# Editing a minibinder against a DUF177 protein

The binder covers a patch of strands with exposed aromatic and acidic side chains, bordered by an acidic loop and one face of a helix. This surface belongs to a DUF177 domain-containing protein from a Dehalococcoidia bacterium, and the 94-residue minibinder meets it with helices 1 and 4.

Target sequence: MHFNVSQLVRETSGSTREHEVEDRVTFSGDLIEVRGSVRFFRTDKGVWVTALLNTQVESECGRCLDPYVQYVDIKVDEEAIPRLDPVTGHRSLDNLDPEENLVIDEDNILDLTETARQYISLGLPMSPLCRTDCAGICAECGVNMNDESCTCVHDQRDSRWGPLLDAFPSIETMNLSKN

Starting binder: MSLRERRLRKQRRHLERSFRYFAKRSTDPDEARSLARSLLRVIDQLQESGRRGRPSRARQARLEALFERLLARIEPKHRELMQSQYESLRRLLA

Predicted starting complex, target first:
Amino acid sequence: MHFNVSQLVRETSGSTREHEVEDRVTFSGDLIEVRGSVRFFRTDKGVWVTALLNTQVESECGRCLDPYVQYVDIKVDEEAIPRLDPVTGHRSLDNLDPEENLVIDEDNILDLTETARQYISLGLPMSPLCRTDCAGICAECGVNMNDESCTCVHDQRDSRWGPLLDAFPSIETMNLSKN
Amino acid sequence: MSLRERRLRKQRRHLERSFRYFAKRSTDPDEARSLARSLLRVIDQLQESGRRGRPSRARQARLEALFERLLARIEPKHRELMQSQYESLRRLLA
Repeated sequence: MHFNVSQLVRETSGSTREHEVEDRVTFSGDLIEVRGSVRFFRTDKGVWVTALLNTQVESECGRCLDPYVQYVDIKVDEEAIPRLDPVTGHRSLDNLDPEENLVIDEDNILDLTETARQYISLGLPMSPLCRTDCAGICAECGVNMNDESCTCVHDQRDSRWGPLLDAFPSIETMNLSKN
Repeated sequence: MSLRERRLRKQRRHLERSFRYFAKRSTDPDEARSLARSLLRVIDQLQESGRRGRPSRARQARLEALFERLLARIEPKHRELMQSQYESLRRLLA
């Protein structure tokens, strides 16, 4: 996802450019297709980047463990700084951290590839589910209960816990996660 | 520090620079700067509350009211971009 911004960086503050995006990037060892749009806004110090991108990533369901396609919509909002100051021609990056900053290189190329990977990572769910109502795997026979019915007996709990539970008074520890 | 926390810090700095850029080019730069400072203070308070769970509804309402006032001072042609940048930060606070 490379963009030539040579003309934009020579224009006055407030100038814009818009591009349609259809590109392939590597993500987690796979080649994925990324589509959407990007807008560049020229400031007095650099270029602001806004992008609306979508992609599909193969994921593993956290309940049934089956592979599924995770749709990811991302909104990129970044500030890009030229390596060469467009006014002075001096290197402007003596104190820039490449991990913290999006850089326009000396040839005026803006590469969003790594930025897009980071935003895709942020857009993935922490607990991936193939569907919101996934039934998961039967603990006894291992079938995917979304596809098959299971008649396994799951209530073989030791009944001796009843007297023990009665001997401990209820503790009001529920609802402690109020942050 | 998580990727989300690093992104939030970066986005907070970006939004501050954006507010300064647009306030300088507003109908009343001094008032717009004052609103921007108040907004950033409420954002910082919400960040602290967010570490402990739920931010207060009063602070969220104040944030929205301050943003609407700032947005009204900004040149109409820039409001969509500022809104987009603000929403990007709000998503990270949630």

Every structure and binding effect here is computed rather than measured. Each variant is made from the incumbent, the best design so far, and compared with it.

## 1. Arg52Gln

How does Arg52Gln affect binding? Predicted binding suffers badly, so the starting design stays. Binder position 52, in helix 2, has no steady target contact with either side chain, and the contacts leave this loss unexplained.

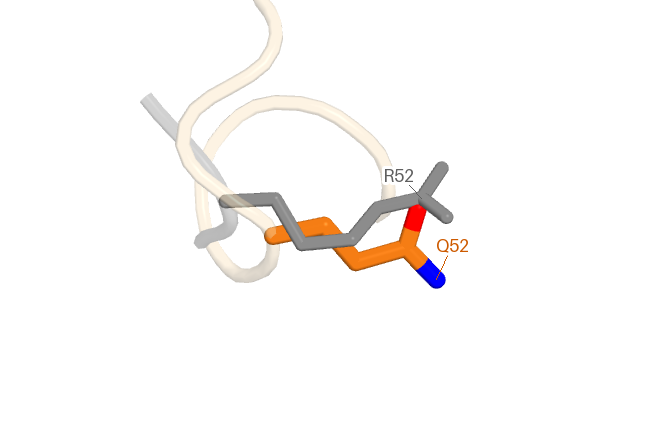
Arg52Gln, with the old binder laid onto the new pose and no target residue near enough to draw; close-ups show old side chains gray, new ones orange and target residues blue. The close-ups each come from a single predicted structure, whose polar contacts are dashed; some don't hold up in repeat predictions, and the text doesn't count them.

## 2. His14Asn/Gly53Ser

If we introduce His14Asn/Gly53Ser, does binding go down? Yes, it is predicted to drop steeply. In helix 1, His14 lies against target Trp48, Asp77, Glu78 and Glu79 and hydrogen-bonds to Asp77; the smaller asparagine only grazes them. Lost packing is a plausible cause, although the loop edit at 53, off the interface, may contribute.

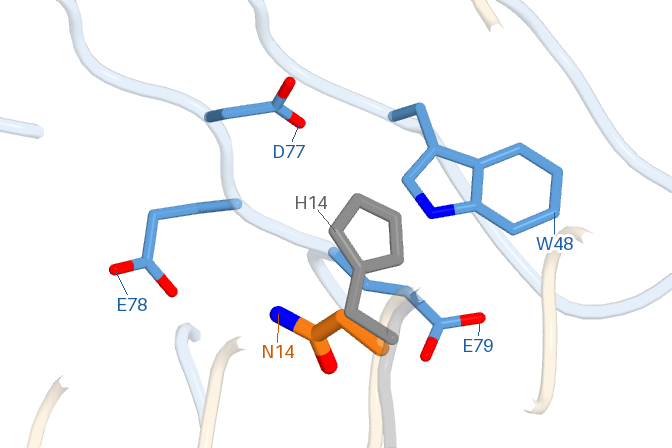
His14Asn beside target Trp48, Asp77, Glu78 and Glu79.

## 3. Ser88Phe

Does Ser88Phe give a stronger binder, a weaker one or no change? A weaker one, by prediction. Ser88, in helix 4, hydrogen-bonds to target Asp77. Phenylalanine touches Asp77 and Tyr119 but cannot make that bond, and binder Gln11 and Ser84 lose hydrogen bonds too. The ring probably disturbs a polar network.

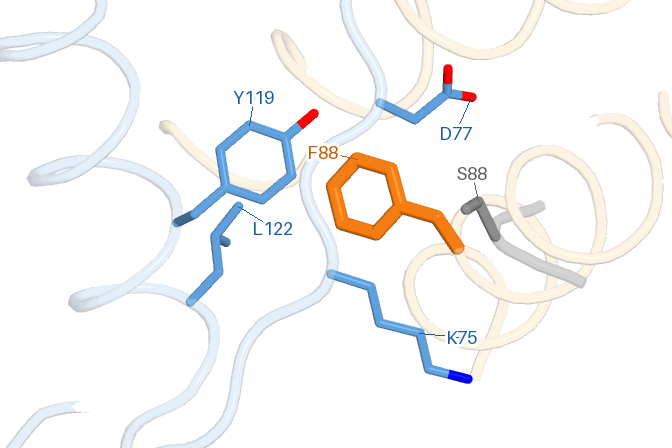
Ser88Phe with target Lys75, Asp77, Tyr119 and Leu122.

## 4. Arg7Leu/Glu68Arg

Would Arg7Leu/Glu68Arg be worth keeping? Yes, predicted binding improves, and this variant becomes the incumbent. In helix 1, Arg7 forms a salt bridge with target Glu78 and hydrogen bonds with Gln118 and Tyr119. Leucine gives these up but still rests against Tyr119 and Leu122, perhaps covering them without the cost of burying a charge. Position 68, in helix 3, has no steady target contact before or after, but neither edit can take the credit alone.

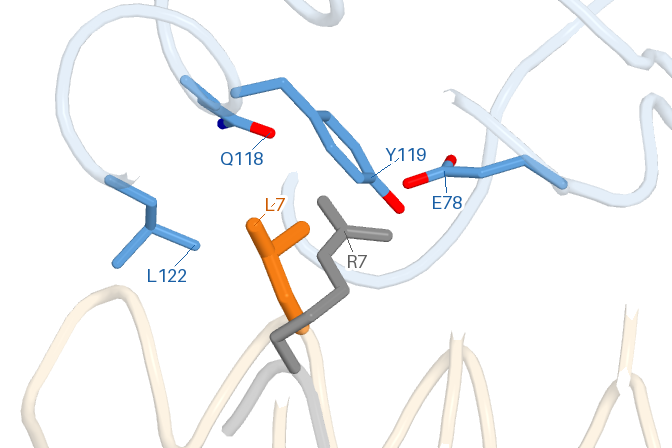
Arg7Leu among target Glu78, Gln118, Tyr119 and Leu122.

## 5. Ser18Gln

What happens if we go with Ser18Gln? Modelled binding gets much weaker. Both side chains at this helix 1 position touch target Trp48, so the contacts offer no clear explanation. Glutamine may be too long for the space beside the ring.

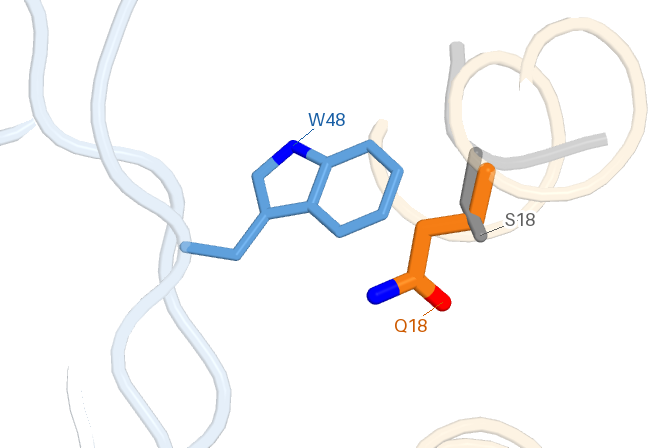
Ser18Gln next to target Trp48.

## 6. Arg4Lys

What effect does Arg4Lys have? Predicted binding is essentially unaltered, and the incumbent keeps Arg4. Near the start of helix 1, arginine brushes target Leu122, while lysine sits more fully against it. Both are long and positive, which may make them interchangeable here.

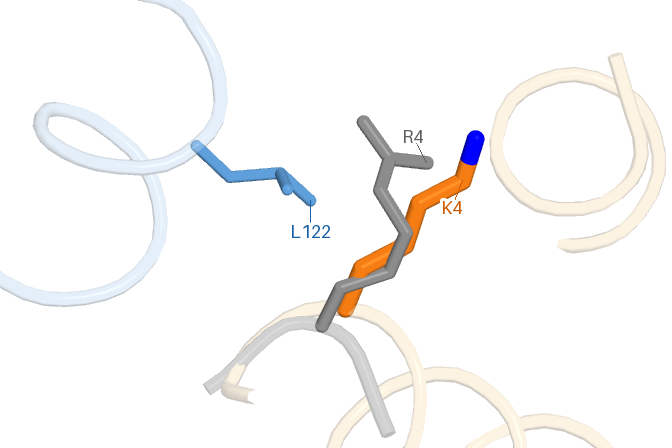
Arg4Lys near target Leu122.

## 7. Phe22His/Arg91Lys

Does binding fall with Phe22His/Arg91Lys? Yes, computed binding falls sharply. In helix 1, histidine keeps phenylalanine's contact with target Trp48 but offers a more polar ring. In helix 4, Arg91 lies against target Lys75 despite their like charges, and lysine loses that contact. Either edit could be responsible.

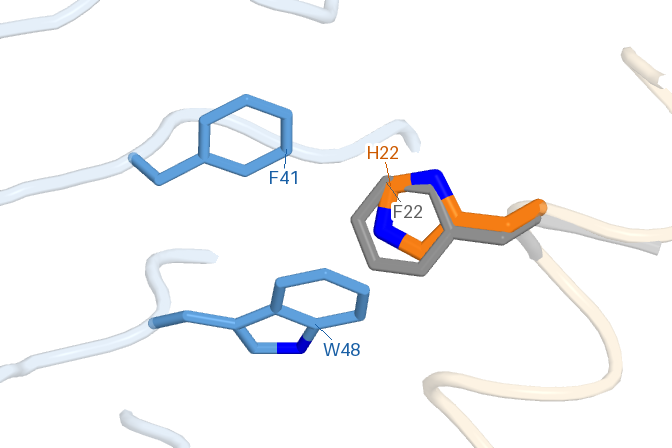
Phe22His with target Phe41 and Trp48.

## 8. Leu7Arg/Gln85Ala

Where does Leu7Arg/Gln85Ala belong: stronger, weaker or unchanged? Weaker, in the prediction. Arg7 regains its salt bridge to target Glu78 and its hydrogen bonds to Gln118 and Tyr119. In helix 4, Gln85 leans on target Asp77, whereas alanine touches Trp48 and bonds to Asp77 through its backbone. Binder Tyr21 also loses contact with Trp48. The result fits a preference for leucine at 7 without proving it, and shows that added polar contacts need not help.

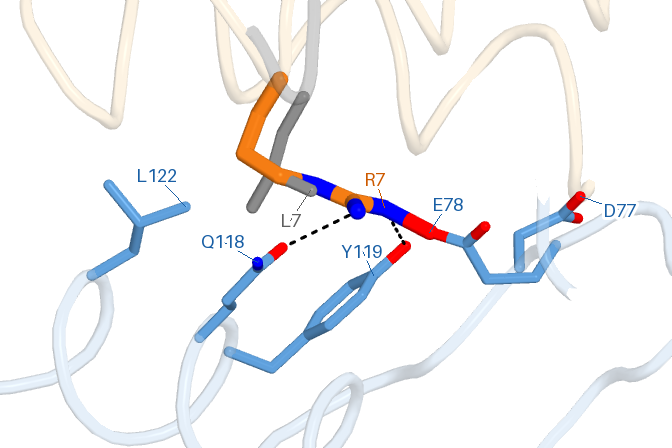
Leu7Arg with target Asp77, Glu78, Gln118, Tyr119 and Leu122.

## 9. Tyr21Asn

Is Tyr21Asn worth adopting? No, predicted binding declines severely. From helix 1, Tyr21 spreads across target Phe41, Thr43 and Trp48 and hydrogen-bonds to Ser13. The variant cannot be placed reliably on the target, which suggests that the large ring is an anchor asparagine cannot replace.

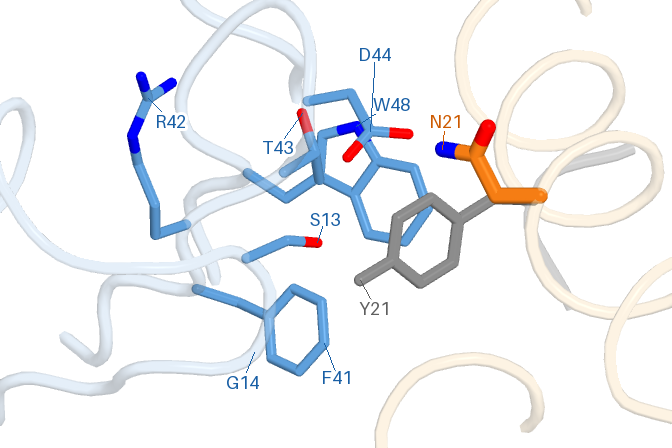
Tyr21Asn, laid onto the earlier design's pose, near target Ser13, Phe41, Thr43 and Trp48.

## 10. Arg17Leu/Arg25Lys

What becomes of binding with Arg17Leu/Arg25Lys? It is predicted to get far weaker. These helix 1 arginines form salt bridges, Arg17 with target Glu79 and Arg25 with Asp44. Leucine removes a charge while lysine keeps one, making position 17 the likelier cause, but the edits are not separated and the variant's placement is uncertain.

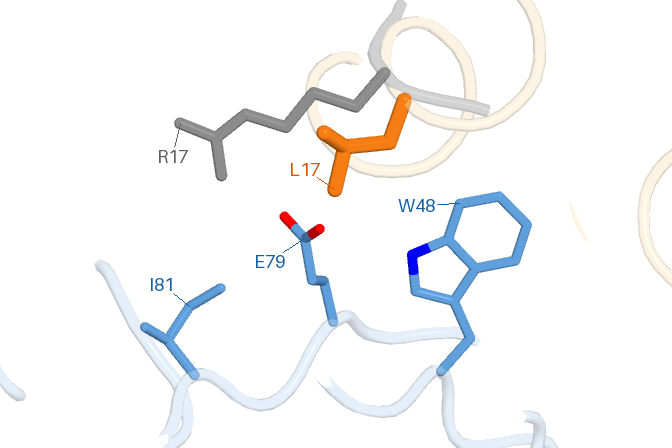
Arg17Leu, laid onto the earlier design's pose, with target Trp48, Glu79 and Ile81.

## 11. Ser84Gln

How does binding respond to Ser84Gln? It suffers greatly in the model. Ser84, in helix 4, hydrogen-bonds to target Lys75 and Asp77; the longer glutamine reaches Thr50 instead. Binder Gln11 and Ser88 also lose their bonds to Asp77. Gains elsewhere, including a salt bridge from binder Glu80 to target Arg39, apparently cannot compensate.

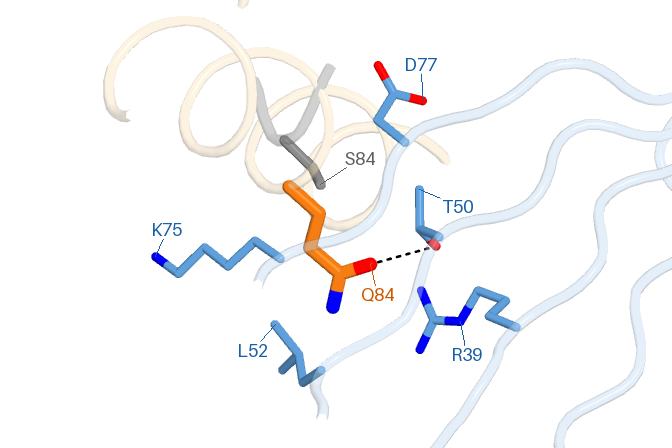
Ser84Gln with target Arg39, Thr50, Leu52, Lys75 and Asp77.

## 12. Lys10Pro

Will Lys10Pro lower binding? Yes, a large drop is predicted. Lys10, in helix 1, pairs with target Glu78 and lies along Glu100. With proline, no dependable bound arrangement emerges. Proline removes the charge and tends to break helices, and either effect could matter.

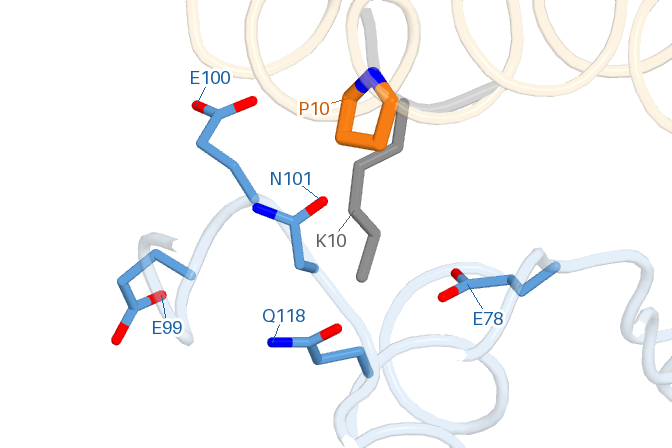
Lys10Pro, laid onto the earlier design's pose, near target Glu78, Glu99 and Glu100.

## 13. Lys10Glu

Is the binder stronger, weaker or the same with Lys10Glu? It is expected to be much weaker, and its position on the target is unresolved. Glutamate is comfortable in helices, but puts a negative charge where lysine meets target Glu78 and Glu100. Repulsion is the likely explanation.

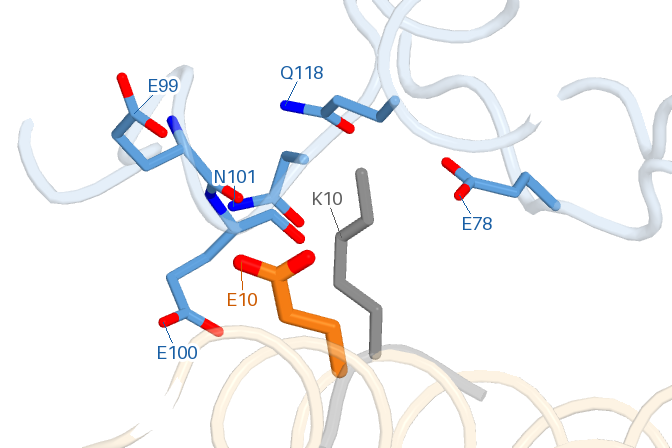
Lys10Glu, laid onto the earlier design's pose, near target Glu78, Glu99 and Glu100.

## 14. His14Tyr/Ser84Asn

Should we keep His14Tyr/Ser84Asn? No, computed binding declines. Tyrosine touches the same target residues as histidine: Trp48, Asp77, Glu78 and Glu79. Asparagine at 84 retains a hydrogen bond to target Lys75 but loses the backbone bond to it and the bond to Asp77. Those losses may be the cause, though the bulkier ring at 14 cannot be excluded.

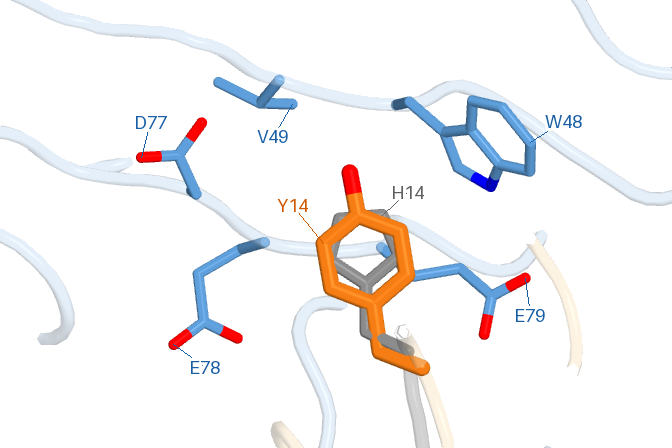
His14Tyr with target Trp48, Val49, Asp77, Glu78 and Glu79.

## 15. Lys10Arg

What happens to binding with Lys10Arg? It is predicted to improve, and this variant becomes the incumbent. Arginine keeps the salt bridge to target Glu78 and the contact with Glu100, adding hydrogen bonds to Gln118 and the backbone of Glu99. Its broad guanidinium group can serve several partners at once, which seems to outweigh the lost salt bridge between binder Arg13 and target Glu100.

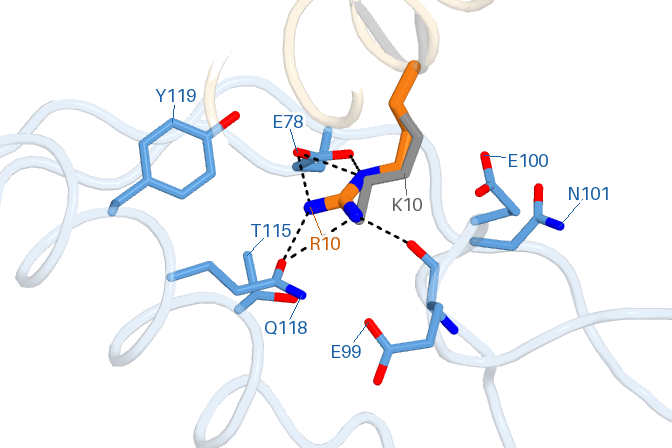
Lys10Arg among target Glu78, Glu99, Glu100 and Gln118.

## 16. Ser18Gln

How does Ser18Gln affect binding now that Arg10 is in place? Predicted binding suffers again, though less severely, and serine stays. Either residue touches target Trp48, but binder Arg4 loses contact with target Leu122, as does binder Gln85 with Asp77. The larger side chain may shift how the binder sits.

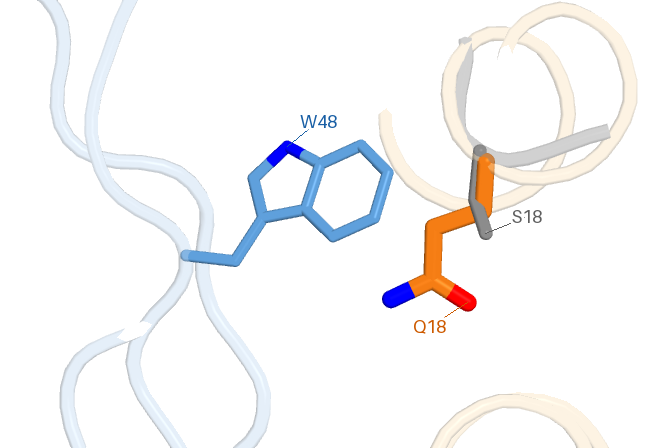
Ser18Gln beside target Trp48.

## What this target wants

The best design is variant 15, carrying Arg7Leu/Lys10Arg/Glu68Arg. It is predicted to bind far better than the start, with a confidently modelled interface.

Final binder: MSLRERLLRRQRRHLERSFRYFAKRSTDPDEARSLARSLLRVIDQLQESGRRGRPSRARQARLEALFRRLLARIEPKHRELMQSQYESLRRLLA

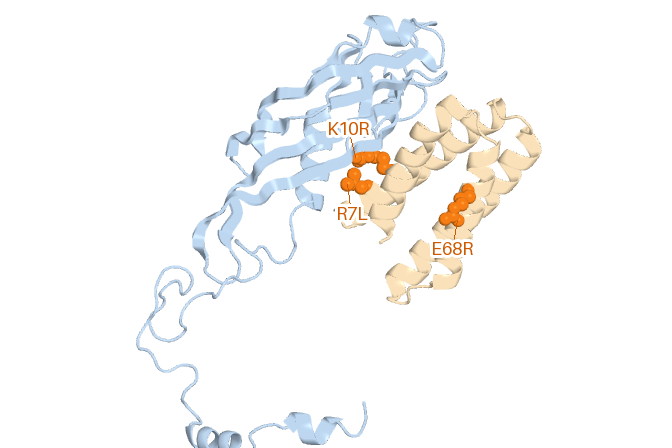
The whole final complex, with the target pale blue, the binder pale orange and side chains that differ from the start as orange spheres.

Along binder helix 1, the predictions favor positive side chains facing the target's acidic ones. The clearest case is arginine at 10, against target Glu78 and the acidic loop; Arg17, opposite Glu79, probably matters too. Around target Phe41 and Trp48, they favor a large ring at 21, as in tyrosine, and a small serine at 18. Binder His14 and Phe22 beside Trp48, and nonpolar Leu7 against the target helix, also appear suitable, although that evidence comes only from paired edits.

On helix 4, the predictions favor small hydrogen-bonding side chains: Ser84 for target Lys75 and Asp77, and Ser88 for Asp77. They argue against extra bulk at binder positions 18, 84 and 88, proline or negative charge at 10, and loss of the ring at 21. Positions away from the interface also deserve care, since replacing Arg52 with glutamine alone brings a large predicted loss.